Interviewer: The binder covers a patch of a bacterial IS200-like transposase, built from helices, strands and loops and rich in histidine, tyrosine and arginine. The binder is a 64-residue minibinder, and these are the starting sequences.
Target: MPYRLNPSYANQFYHIYNRGNNRENIFFESRNYLYFLQRLLEIFNNKIDLIAYCLMPNHYHLTVIPLNDGEIEKAMQKISTGYTRAINKSLNRTGHLFSGRYKSKLIPDDNYLIHLVRYIHLNPVRAGLVDRLEDWEFSSYRE
Starting binder: MKYRRLRFVFPYKLKGEEREVTVYQEFEIDDDDEASIKSAEEASAYYAEVQADFLIEQIKEAEQ

This is the structural model for those sequences.
């Protein structure tokens, strides 16, 4: 089995994403999205810069820059565990919310990042959730 | 202003049948800089694969 441990390095751009387990949504109501964003910002504070995001009902995409090596791994573990626990308690469910560990991709340059962020922001329109990018309140498009 | 539309085709198997998912990506060419166009094409291919993987998993889950 190929080993996929790729440590994050300071001051590099990364695309981070994950999805729900077995077609399950990971965000069920507006307050779930807001709680996830709150946890992100609290845990990222002074450790990871959040460049862009899009939270979809059954998956999320982030682009980030860690300030120190290894910060993404630590932060995403805390976020995933804490968010899953909160949702399980709120909805009286048990078990995994996410299908697995988050996925990560090093973004090699600014032009690549610009196009990737555009595609990430397009998700809600392409999925038919809204007609215009600015109408999806759970993305960074309006920021 | 010029733009490119790229078509990506991702094969997969389900229930013994060979199937495929097609993903389109579009980007604008703001200048003729070859490195910038290459970066746009690489980002497009990458995100197309991300989208295809997600779609294939949804199809498999819906039919299984």
What holds the two together before anything changes?

Designer: One strand and one helix of the binder do the work. On the strand, Gln25 lies against the target's Tyr119 and hydrogen-bonds to Arg126, while Phe27 meets His115. On the helix, Tyr46 and Tyr47 reach a cluster that includes His15, His61, Leu116 and Ile120. Further along, Phe54 covers Arg19, Asn58 and His59, and Glu57 forms a salt bridge with Arg19. All of this is modelled: structures and outcomes alike are computed, with no experimental measurement behind them. This design is the first parent.

Interviewer: Trial 1 combines valine in place of Gln25 on the strand with two helix edits, arginine in place of Glu42 and aspartate in place of Glu57. How does it fare?

Designer: It is predicted to be strongly damaging, so the parent stays. There, Gln25 serves Tyr119 and Arg126, Glu42 rests on the target's Tyr112, and Glu57 pairs with Arg19. The model cannot place the variant reliably, so its new contacts are unreadable. Aspartate keeps the negative charge that suits Arg19, so position 57 is not an obvious culprit, but the three edits cannot be separated.

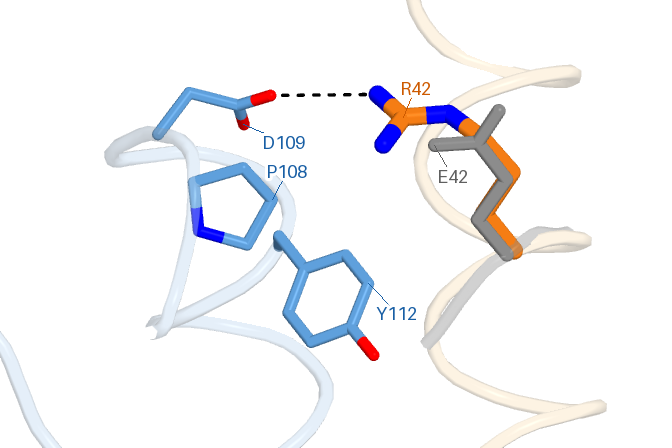
Arginine in place of Glu42, with the old side chain gray, the new one orange, and the target's Pro108, Asp109 and Tyr112 blue. Only one of the repeated predictions is pictured each time, with dashes for its possible hydrogen bonds; the description keeps to bonds found in a majority of the models.

Interviewer: Trial 2 stays on the helix: methionine in place of Glu42, phenylalanine in place of Tyr46, and tryptophan in place of Glu61. What happens?

Designer: The variant underperforms the parent by a wide margin in silico and is dropped. In the parent, Tyr46 hydrogen-bonds to the target's His15 and touches Lys105, Tyr112 and Leu116, while Glu61 holds the backbone of Arg23. No trustworthy pose emerges for the variant. Phenylalanine has no hydroxyl, so losing the His15 hydrogen bond may be part of the problem.

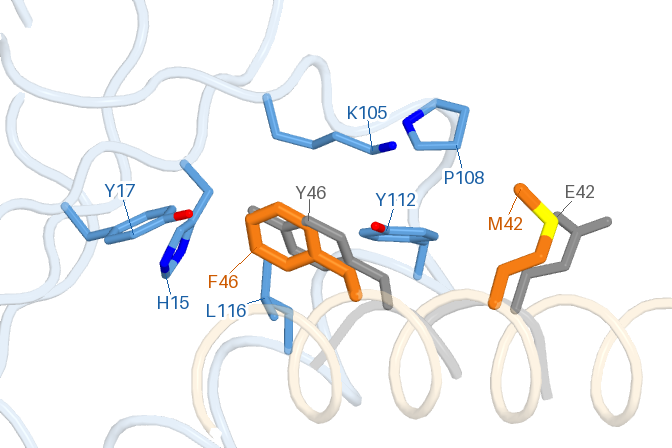
Phenylalanine in place of Tyr46 and methionine in place of Glu42, near the target's His15, Lys105, Tyr112 and Leu116.

Interviewer: Trial 3 puts tryptophan in place of Phe27 on the strand, with phenylalanine in place of Tyr47 and glutamine in place of Glu61 on the helix. Does the parent change?

Designer: No, this set is also predicted to be badly damaging. Phe27 sits against the target's His115. Tyr47 hydrogen-bonds to His61 and Asn123 and lies over Leu116, Tyr119 and Ile120. With the variant's placement uncertain, the contacts cannot say which edit hurts.

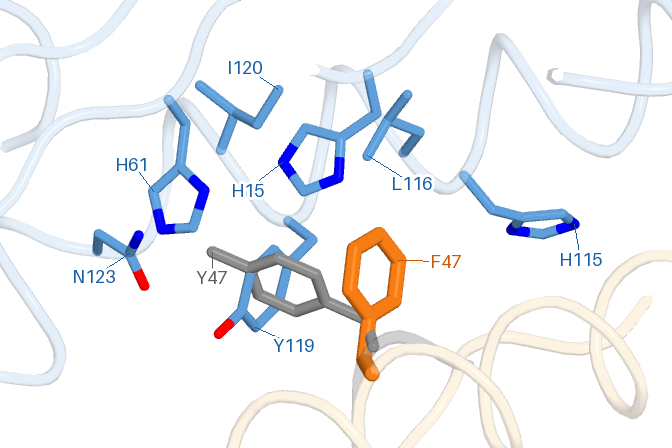
Phenylalanine in place of Tyr47, beside the target's His61, Leu116, Tyr119, Ile120 and Asn123.

Interviewer: Trial 4 has two strand edits, tryptophan in place of Tyr24 and methionine in place of Glu26, plus leucine in place of Ala40 on the helix. What is the verdict?

Designer: Far below the parent in silico, which therefore remains. Tyr24 only grazes the target's Arg126, and Glu26 bonds to Arg118 and Tyr119 through its backbone, not its side chain. Ala40 is a small residue against His115, where a bulkier leucine may crowd the interface. The model offers no dependable pose to test that idea.

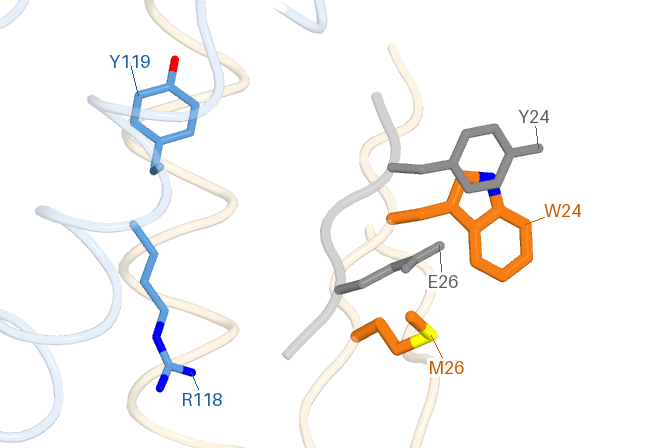
Methionine in place of Glu26 and tryptophan in place of Tyr24, near the target's Arg118 and Tyr119.

Interviewer: Trial 5 tries leucine in place of Tyr24, phenylalanine in place of Tyr47, and leucine in place of Val50, one helical turn after position 47. And the result?

Designer: Predicted to be heavily damaging, though this time the pose is readable. Phe47 keeps its neighbours on the target but loses the hydrogen bonds to His61 and Asn123. Leu50 leaves Tyr17 and merely brushes His15 and His61. Leu24 gains a backbone hydrogen bond to Arg126, and Gln58 reaches Arg23, but Tyr46 loses Tyr112 and Glu61 its bond to Arg23's backbone. Losing polar links without adding bulk probably contributes. The parent is unchanged.

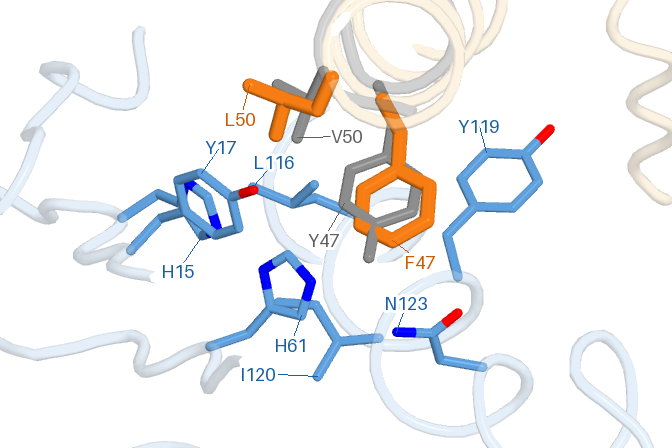
Phenylalanine in place of Tyr47 and leucine in place of Val50, near the target's Tyr17, His61, Leu116 and Asn123.

Interviewer: Trial 6 is all helix: asparagine in place of Tyr47, methionine in place of Val50, and glutamate in place of Ala62. Is it any use?

Designer: It underperforms severely in silico, and the parent holds. Tyr47 covers the target's Leu116 and Ile120, Val50 touches Tyr17, and Ala62 has only slight contact with Arg23. Asparagine is small and polar, so it probably cannot replace the aromatic ring over those greasy residues. The variant's own pose is too uncertain to confirm this.

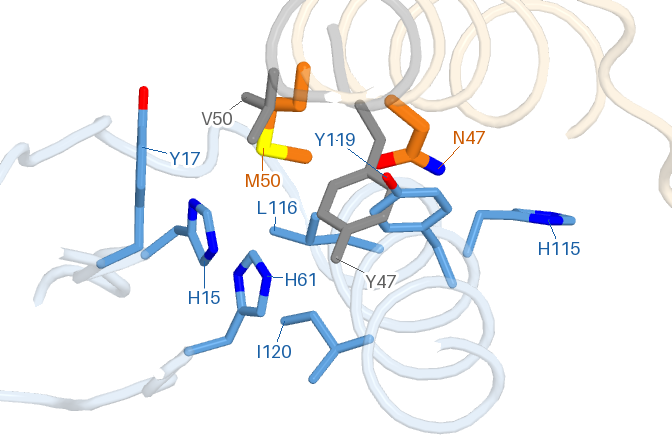
Asparagine in place of Tyr47 and methionine in place of Val50, near the target's Tyr17, His61, Leu116 and Ile120.

Interviewer: Trial 7 sets proline in place of Glu26 and tyrosine in place of Phe27 on the strand, with glutamine in place of Glu57 on the helix. Where does that land?

Designer: Below the parent, a plain loss rather than a drastic one, so nothing carries forward. Pro26 keeps a backbone hydrogen bond to the target's Tyr119 but loses the one to Arg118. Tyr27 has only a light touch on His115 and Tyr119. Gln57 still lies along Arg19, but being neutral it cannot form the salt bridge, a likely cost. Asp30 gains a salt bridge with Arg118, which evidently does not make up the difference.

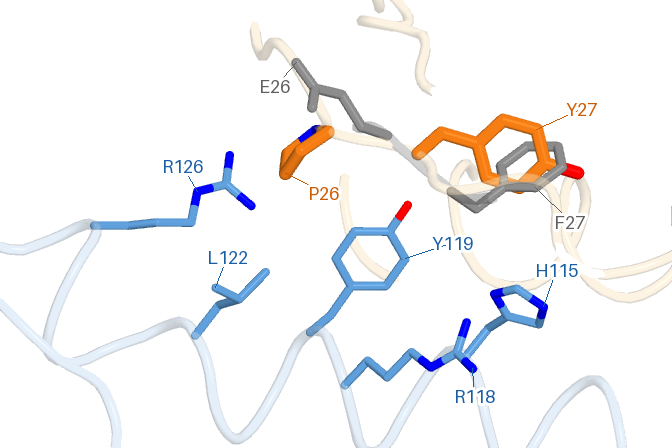
Proline in place of Glu26 and tyrosine in place of Phe27, near the target's His115, Arg118, Tyr119 and Arg126.

Interviewer: Trial 8 uses phenylalanine in place of Glu26, tyrosine in place of Phe54 and alanine in place of Glu57. What do the predictions say?

Designer: Strongly damaging, and the parent stays put. Phe54 and Glu57 both serve the target's Arg19, the first by contact and the second also by charge. Alanine carries no charge, so the salt bridge must go, which may explain some of the loss. The complex is not modelled confidently enough to apportion the rest.

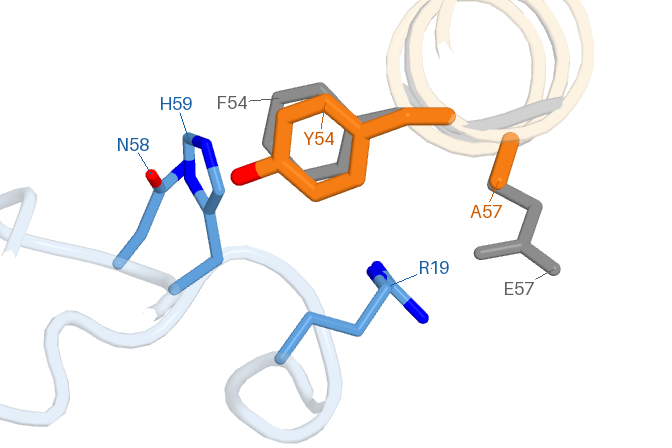
Tyrosine in place of Phe54 and alanine in place of Glu57, laid onto the earlier pose near the target's Arg19, Asn58 and His59.

Interviewer: Trial 9 returns to the helix: valine in place of Ala43, asparagine in place of Ser44, and glycine in place of Ala62. Better or worse?

Designer: Much worse than the parent in silico, so all three edits are discarded. Ala43 rests on the target's Tyr112, while Ser44 touches and hydrogen-bonds to Tyr119. Valine is bulkier than alanine and may crowd Tyr112. With no settled pose, that remains a guess.

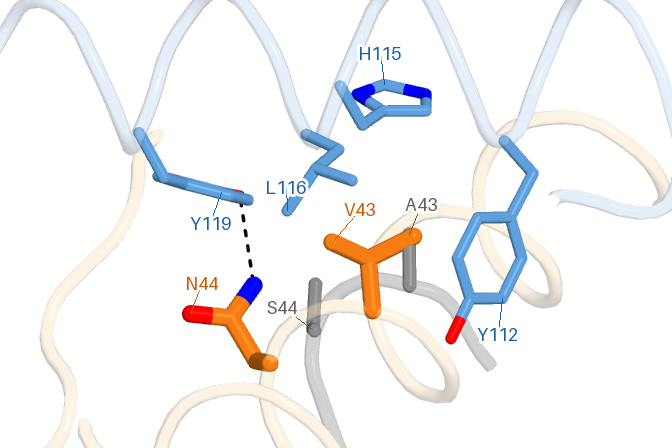
Valine in place of Ala43 and asparagine in place of Ser44, near the target's Tyr112, His115, Leu116 and Tyr119.

Interviewer: Trial 10 places leucine at two strand positions, in place of Gln25 and in place of Phe27, and tryptophan in place of Tyr47 on the helix. How does that compare?

Designer: It outperforms the parent in silico and becomes the new parent, with all three edits carried forward. Leu25 stays on the target's Tyr119 but gives up the hydrogen bond to Arg126; Leu27 keeps His115. Trp47 loses tyrosine's hydrogen bonds, yet covers His61, Leu116, Tyr119, Ile120 and now Asn123. Its larger aromatic surface may repay that loss. Elsewhere, Glu28's backbone and Asp30's charge engage Arg118, while Glu26 loses a backbone bond to Tyr119. The three edits share the credit.

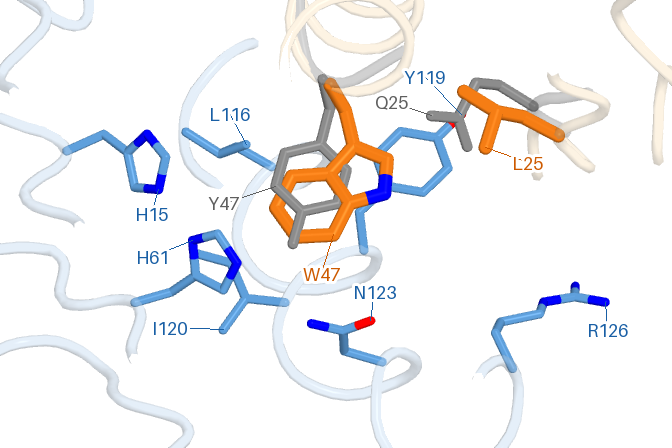
Tryptophan in place of Tyr47 and leucine in place of Gln25, near the target's His61, Leu116, Tyr119, Asn123 and Arg126.

Interviewer: From that parent, trial 11 makes glutamine in place of Ser39, lysine in place of Ala40 and leucine in place of Gln51, all on the helix. The outcome?

Designer: Predicted to be very damaging, leaving the parent as it is. Ser39 hydrogen-bonds to the target's Asp109 and touches Asn111 and Tyr112, Ala40 faces His115, and Gln51 has little contact. Lysine is far larger than alanine, so crowding is again plausible. The model gives no reliable arrangement to check.

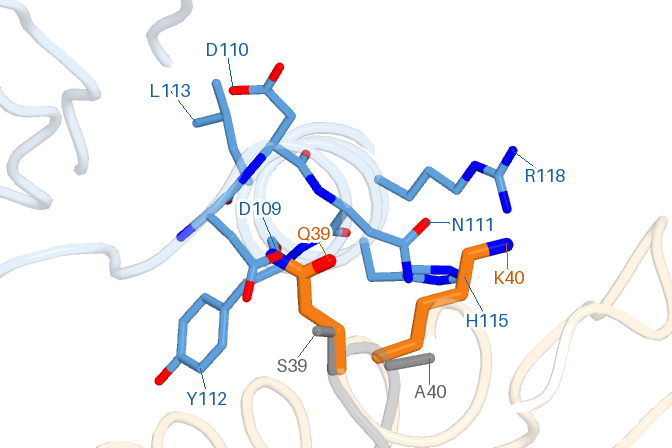
Glutamine in place of Ser39 and lysine in place of Ala40, laid onto the earlier pose near the target's Asp109, Asn111, Tyr112 and His115.

Interviewer: Trial 12 has leucine in place of Ser44, asparagine in place of Gln51 and glutamine in place of Glu57. Does it help?

Designer: No, it falls far short of the parent in silico. Ser44 hydrogen-bonds to the target's Tyr119, and Glu57 holds Arg19 by charge. Leucine is larger than serine and cannot make that hydrogen bond, and glutamine cannot make the salt bridge; either could contribute. The variant's pose stays unresolved.

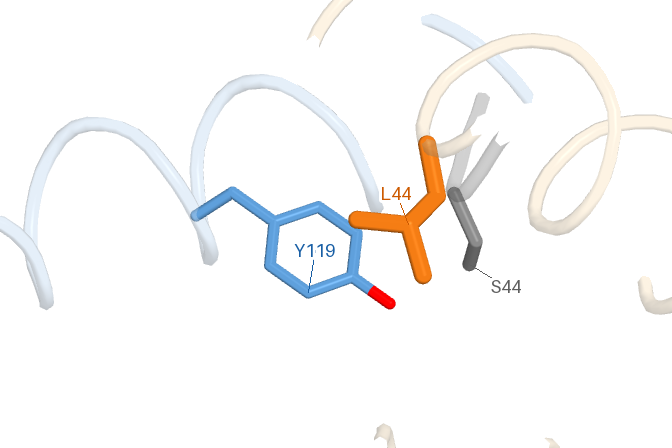
Leucine in place of Ser44, laid onto the earlier pose beside the target's Tyr119.

Interviewer: Trial 13 pairs leucine in place of Ser44 with aspartate in place of Glu26 and tryptophan in place of Phe54. What now?

Designer: Another heavy predicted loss, and the parent is kept. In this parent, Glu26 forms a salt bridge with the target's Arg126, and Phe54 touches Tyr17, Arg19, His59 and His61. Aspartate preserves the charge, while leucine again gives up the Tyr119 hydrogen bond, a possible factor. Without a credible pose, tryptophan's effect cannot be isolated.

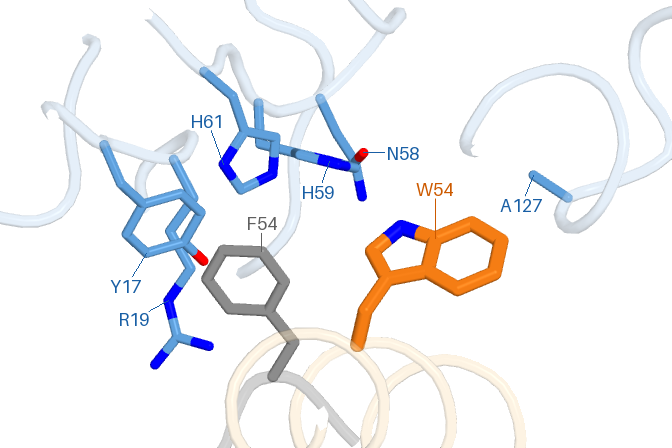
Tryptophan in place of Phe54, near the target's Tyr17, Arg19, His59 and His61.

Interviewer: Trial 14 brings leucine in place of Glu42, alanine in place of Val50 and isoleucine in place of Phe54. Are these tolerated?

Designer: Not together: the set is predicted to be severely damaging, even though the pose can be read. Leu42 keeps the target's Tyr112 and Ala50 keeps Tyr17. Ile54, however, retains only His59, losing Tyr17, Arg19 and His61. Isoleucine has no aromatic ring and probably covers this area poorly. The parent remains.

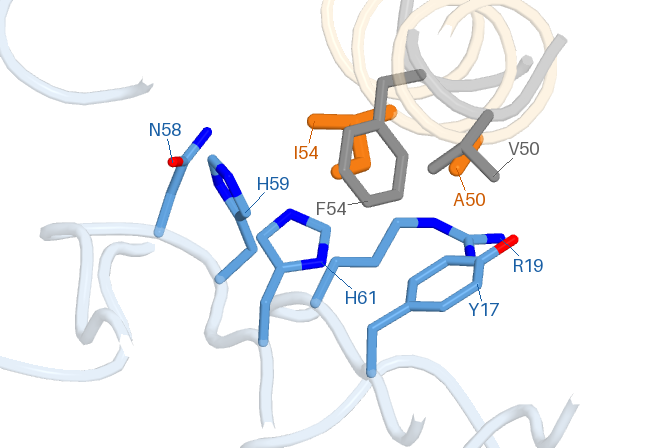
Isoleucine in place of Phe54 and alanine in place of Val50, near the target's Tyr17, Arg19, His59 and His61.

Interviewer: Trial 15 tests aspartate in place of Tyr24 and arginine in place of Glu28 on the strand, plus aspartate in place of Glu57 on the helix. Which way does it go?

Designer: Upward: the combination is predicted to be advantageous and becomes the parent, with all three edits retained. Asp57 keeps both the contact and the salt bridge with the target's Arg19. Position 24 has no lasting contact before or after. Arg28 lies against Arg118 despite the like charge, where Glu28 had offered a backbone hydrogen bond. These contacts do not explain the gain.

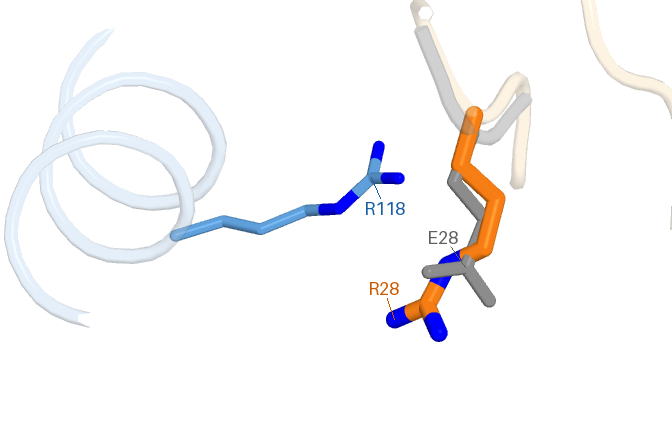
Arginine in place of Glu28, beside the target's Arg118.

Interviewer: Trial 16 uses glutamine in place of Ser39, leucine in place of Ala40 and tyrosine in place of Phe54. Does the new parent survive?

Designer: It does, as the variant underperforms by a large margin in silico. Ser39 and Ala40 are small residues facing the target's Asp109, Asn111, Tyr112 and His115, and both replacements are bulkier, which may disturb a close fit. Phe54 covers Arg19, Asn58 and His59. No firm pose shows what tyrosine does there.

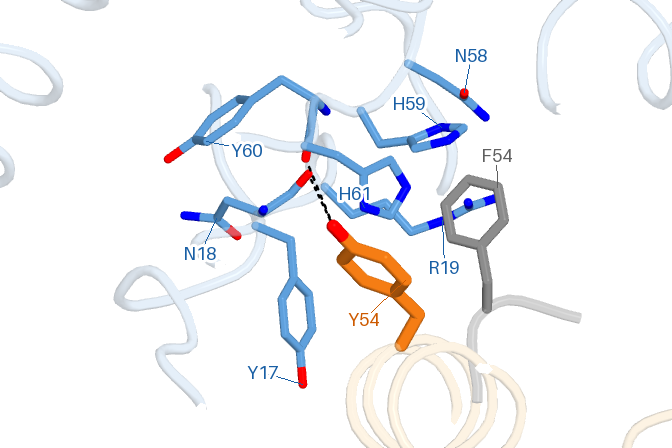
Tyrosine in place of Phe54, near the target's Arg19, Asn58 and His59.

Interviewer: Trial 17 has phenylalanine in place of Leu25 on the strand, with alanine in place of Ser44 and asparagine in place of Trp47 on the helix. The prediction?

Designer: Strongly damaging, so the parent stands. Leu25 and Ser44 both meet the target's Tyr119, and Trp47 spans His61 to Asn123. Asparagine removes that broad aromatic surface, a likely contributor, while alanine cannot keep serine's hydrogen bond. The model does not settle on a pose.

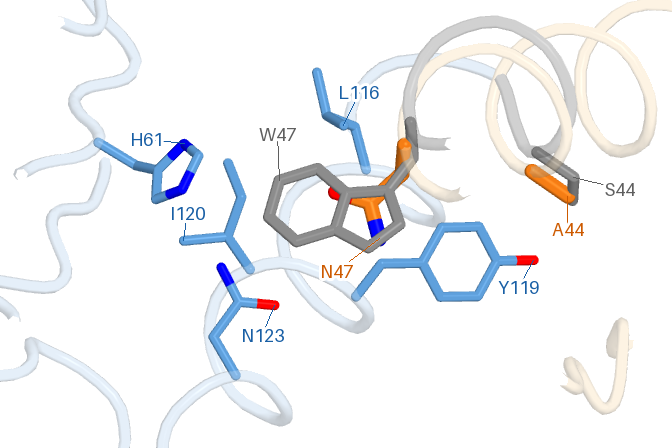
Asparagine in place of Trp47 and alanine in place of Ser44, near the target's His61, Leu116, Tyr119 and Asn123.

Interviewer: Trial 18 tries alanine in place of Leu27, arginine in place of Tyr46, and glutamate in place of Gln64 in the tail loop. Any gain?

Designer: None; it ranks far below the parent in silico. Leu27 covers the target's His115, Tyr46 reaches His15, Lys105, Tyr112 and Leu116, and Gln64 makes no stable contact. Arginine would bring positive charge towards Lys105, which is probably unfavourable. The pose is too doubtful to show more.

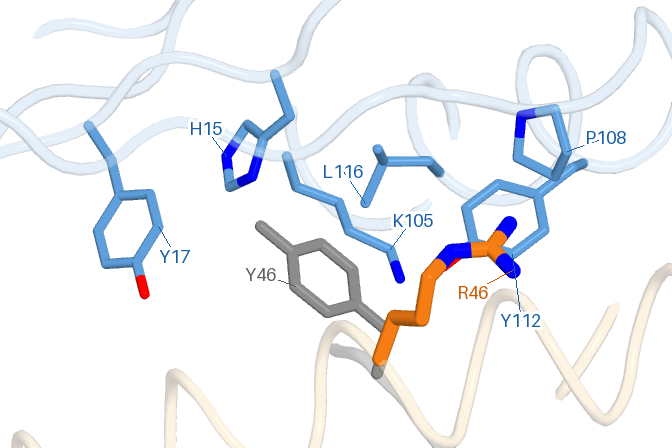
Arginine in place of Tyr46, laid onto the earlier pose near the target's His15, Lys105, Tyr112 and Leu116.

Interviewer: Trial 19 sets isoleucine in place of Leu25, phenylalanine in place of Tyr46 and serine in place of Phe54. What follows?

Designer: A large predicted loss, with a readable pose, and the parent is retained. Ile25 keeps the target's Tyr119. Phe46 loses the His15 hydrogen bond and Tyr112, though it gains Tyr17. Ser54 only skims Arg19, probably because it is too small to fill phenylalanine's place. Glu26 regains a salt bridge with Arg126, but Ser39 loses Tyr112.

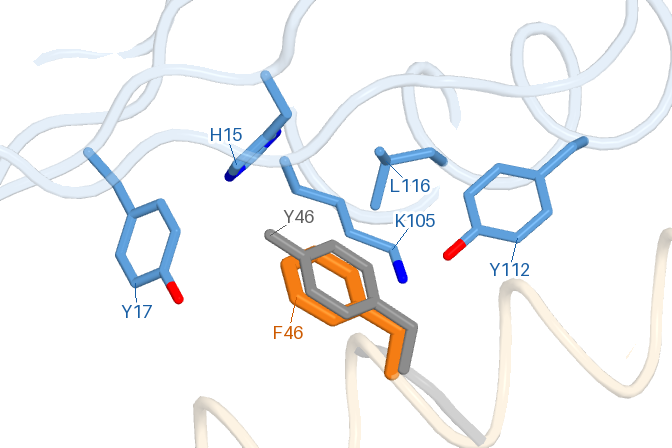
Phenylalanine in place of Tyr46, near the target's His15, Tyr17, Lys105, Tyr112 and Leu116.

Interviewer: Which design is the overall best?

Designer: The one from trial 15, carrying Asp24, Leu25, Leu27, Arg28, Trp47 and Asp57. It outperforms the start in silico and its interface is modelled with confidence, but whether it truly binds is unknown.
Final binder: MKYRRLRFVFPYKLKGEEREVTVDLELRIDDDDEASIKSAEEASAYWAEVQADFLIDQIKEAEQ

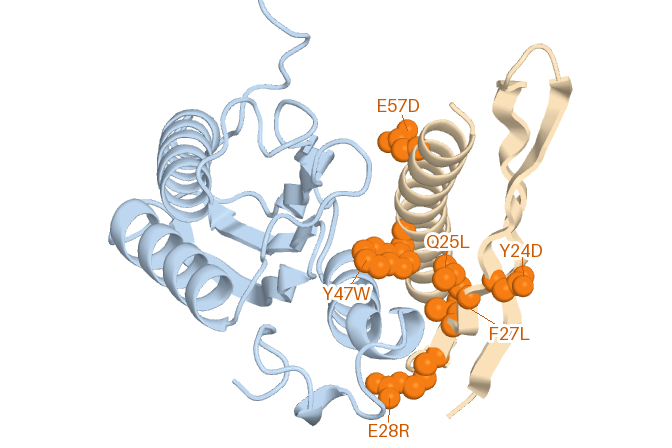
The whole final complex, with the target pale blue, the binder pale orange and the side chains that differ from the start as orange spheres.

Interviewer: So what does this target want from a binder?

Designer: The predictions favor a broad aromatic at position 47, over the target's His61, Leu116, Tyr119 and Ile120; tryptophan appears in a winning set, phenylalanine and asparagine only in losing ones. They favor keeping Tyr46 for His15 and Phe54 for Arg19 and His59, since every replacement tried there comes in a losing set. Position 57 needs a negative charge for Arg19: aspartate works in one combination and fails in another, while glutamine and alanine appear only in losses.

Small residues suit positions 39, 40, 43 and 44, facing Asp109, Tyr112, His115 and Tyr119, and Ser44 also supplies a hydrogen bond. On the strand, leucine at 25 and 27 serves Tyr119 and His115. What to avoid is bulk at the small helix positions, lost charge at 57, and small or polar stand-ins for the large aromatics. Because edits always came in threes, these are leanings, not isolated effects.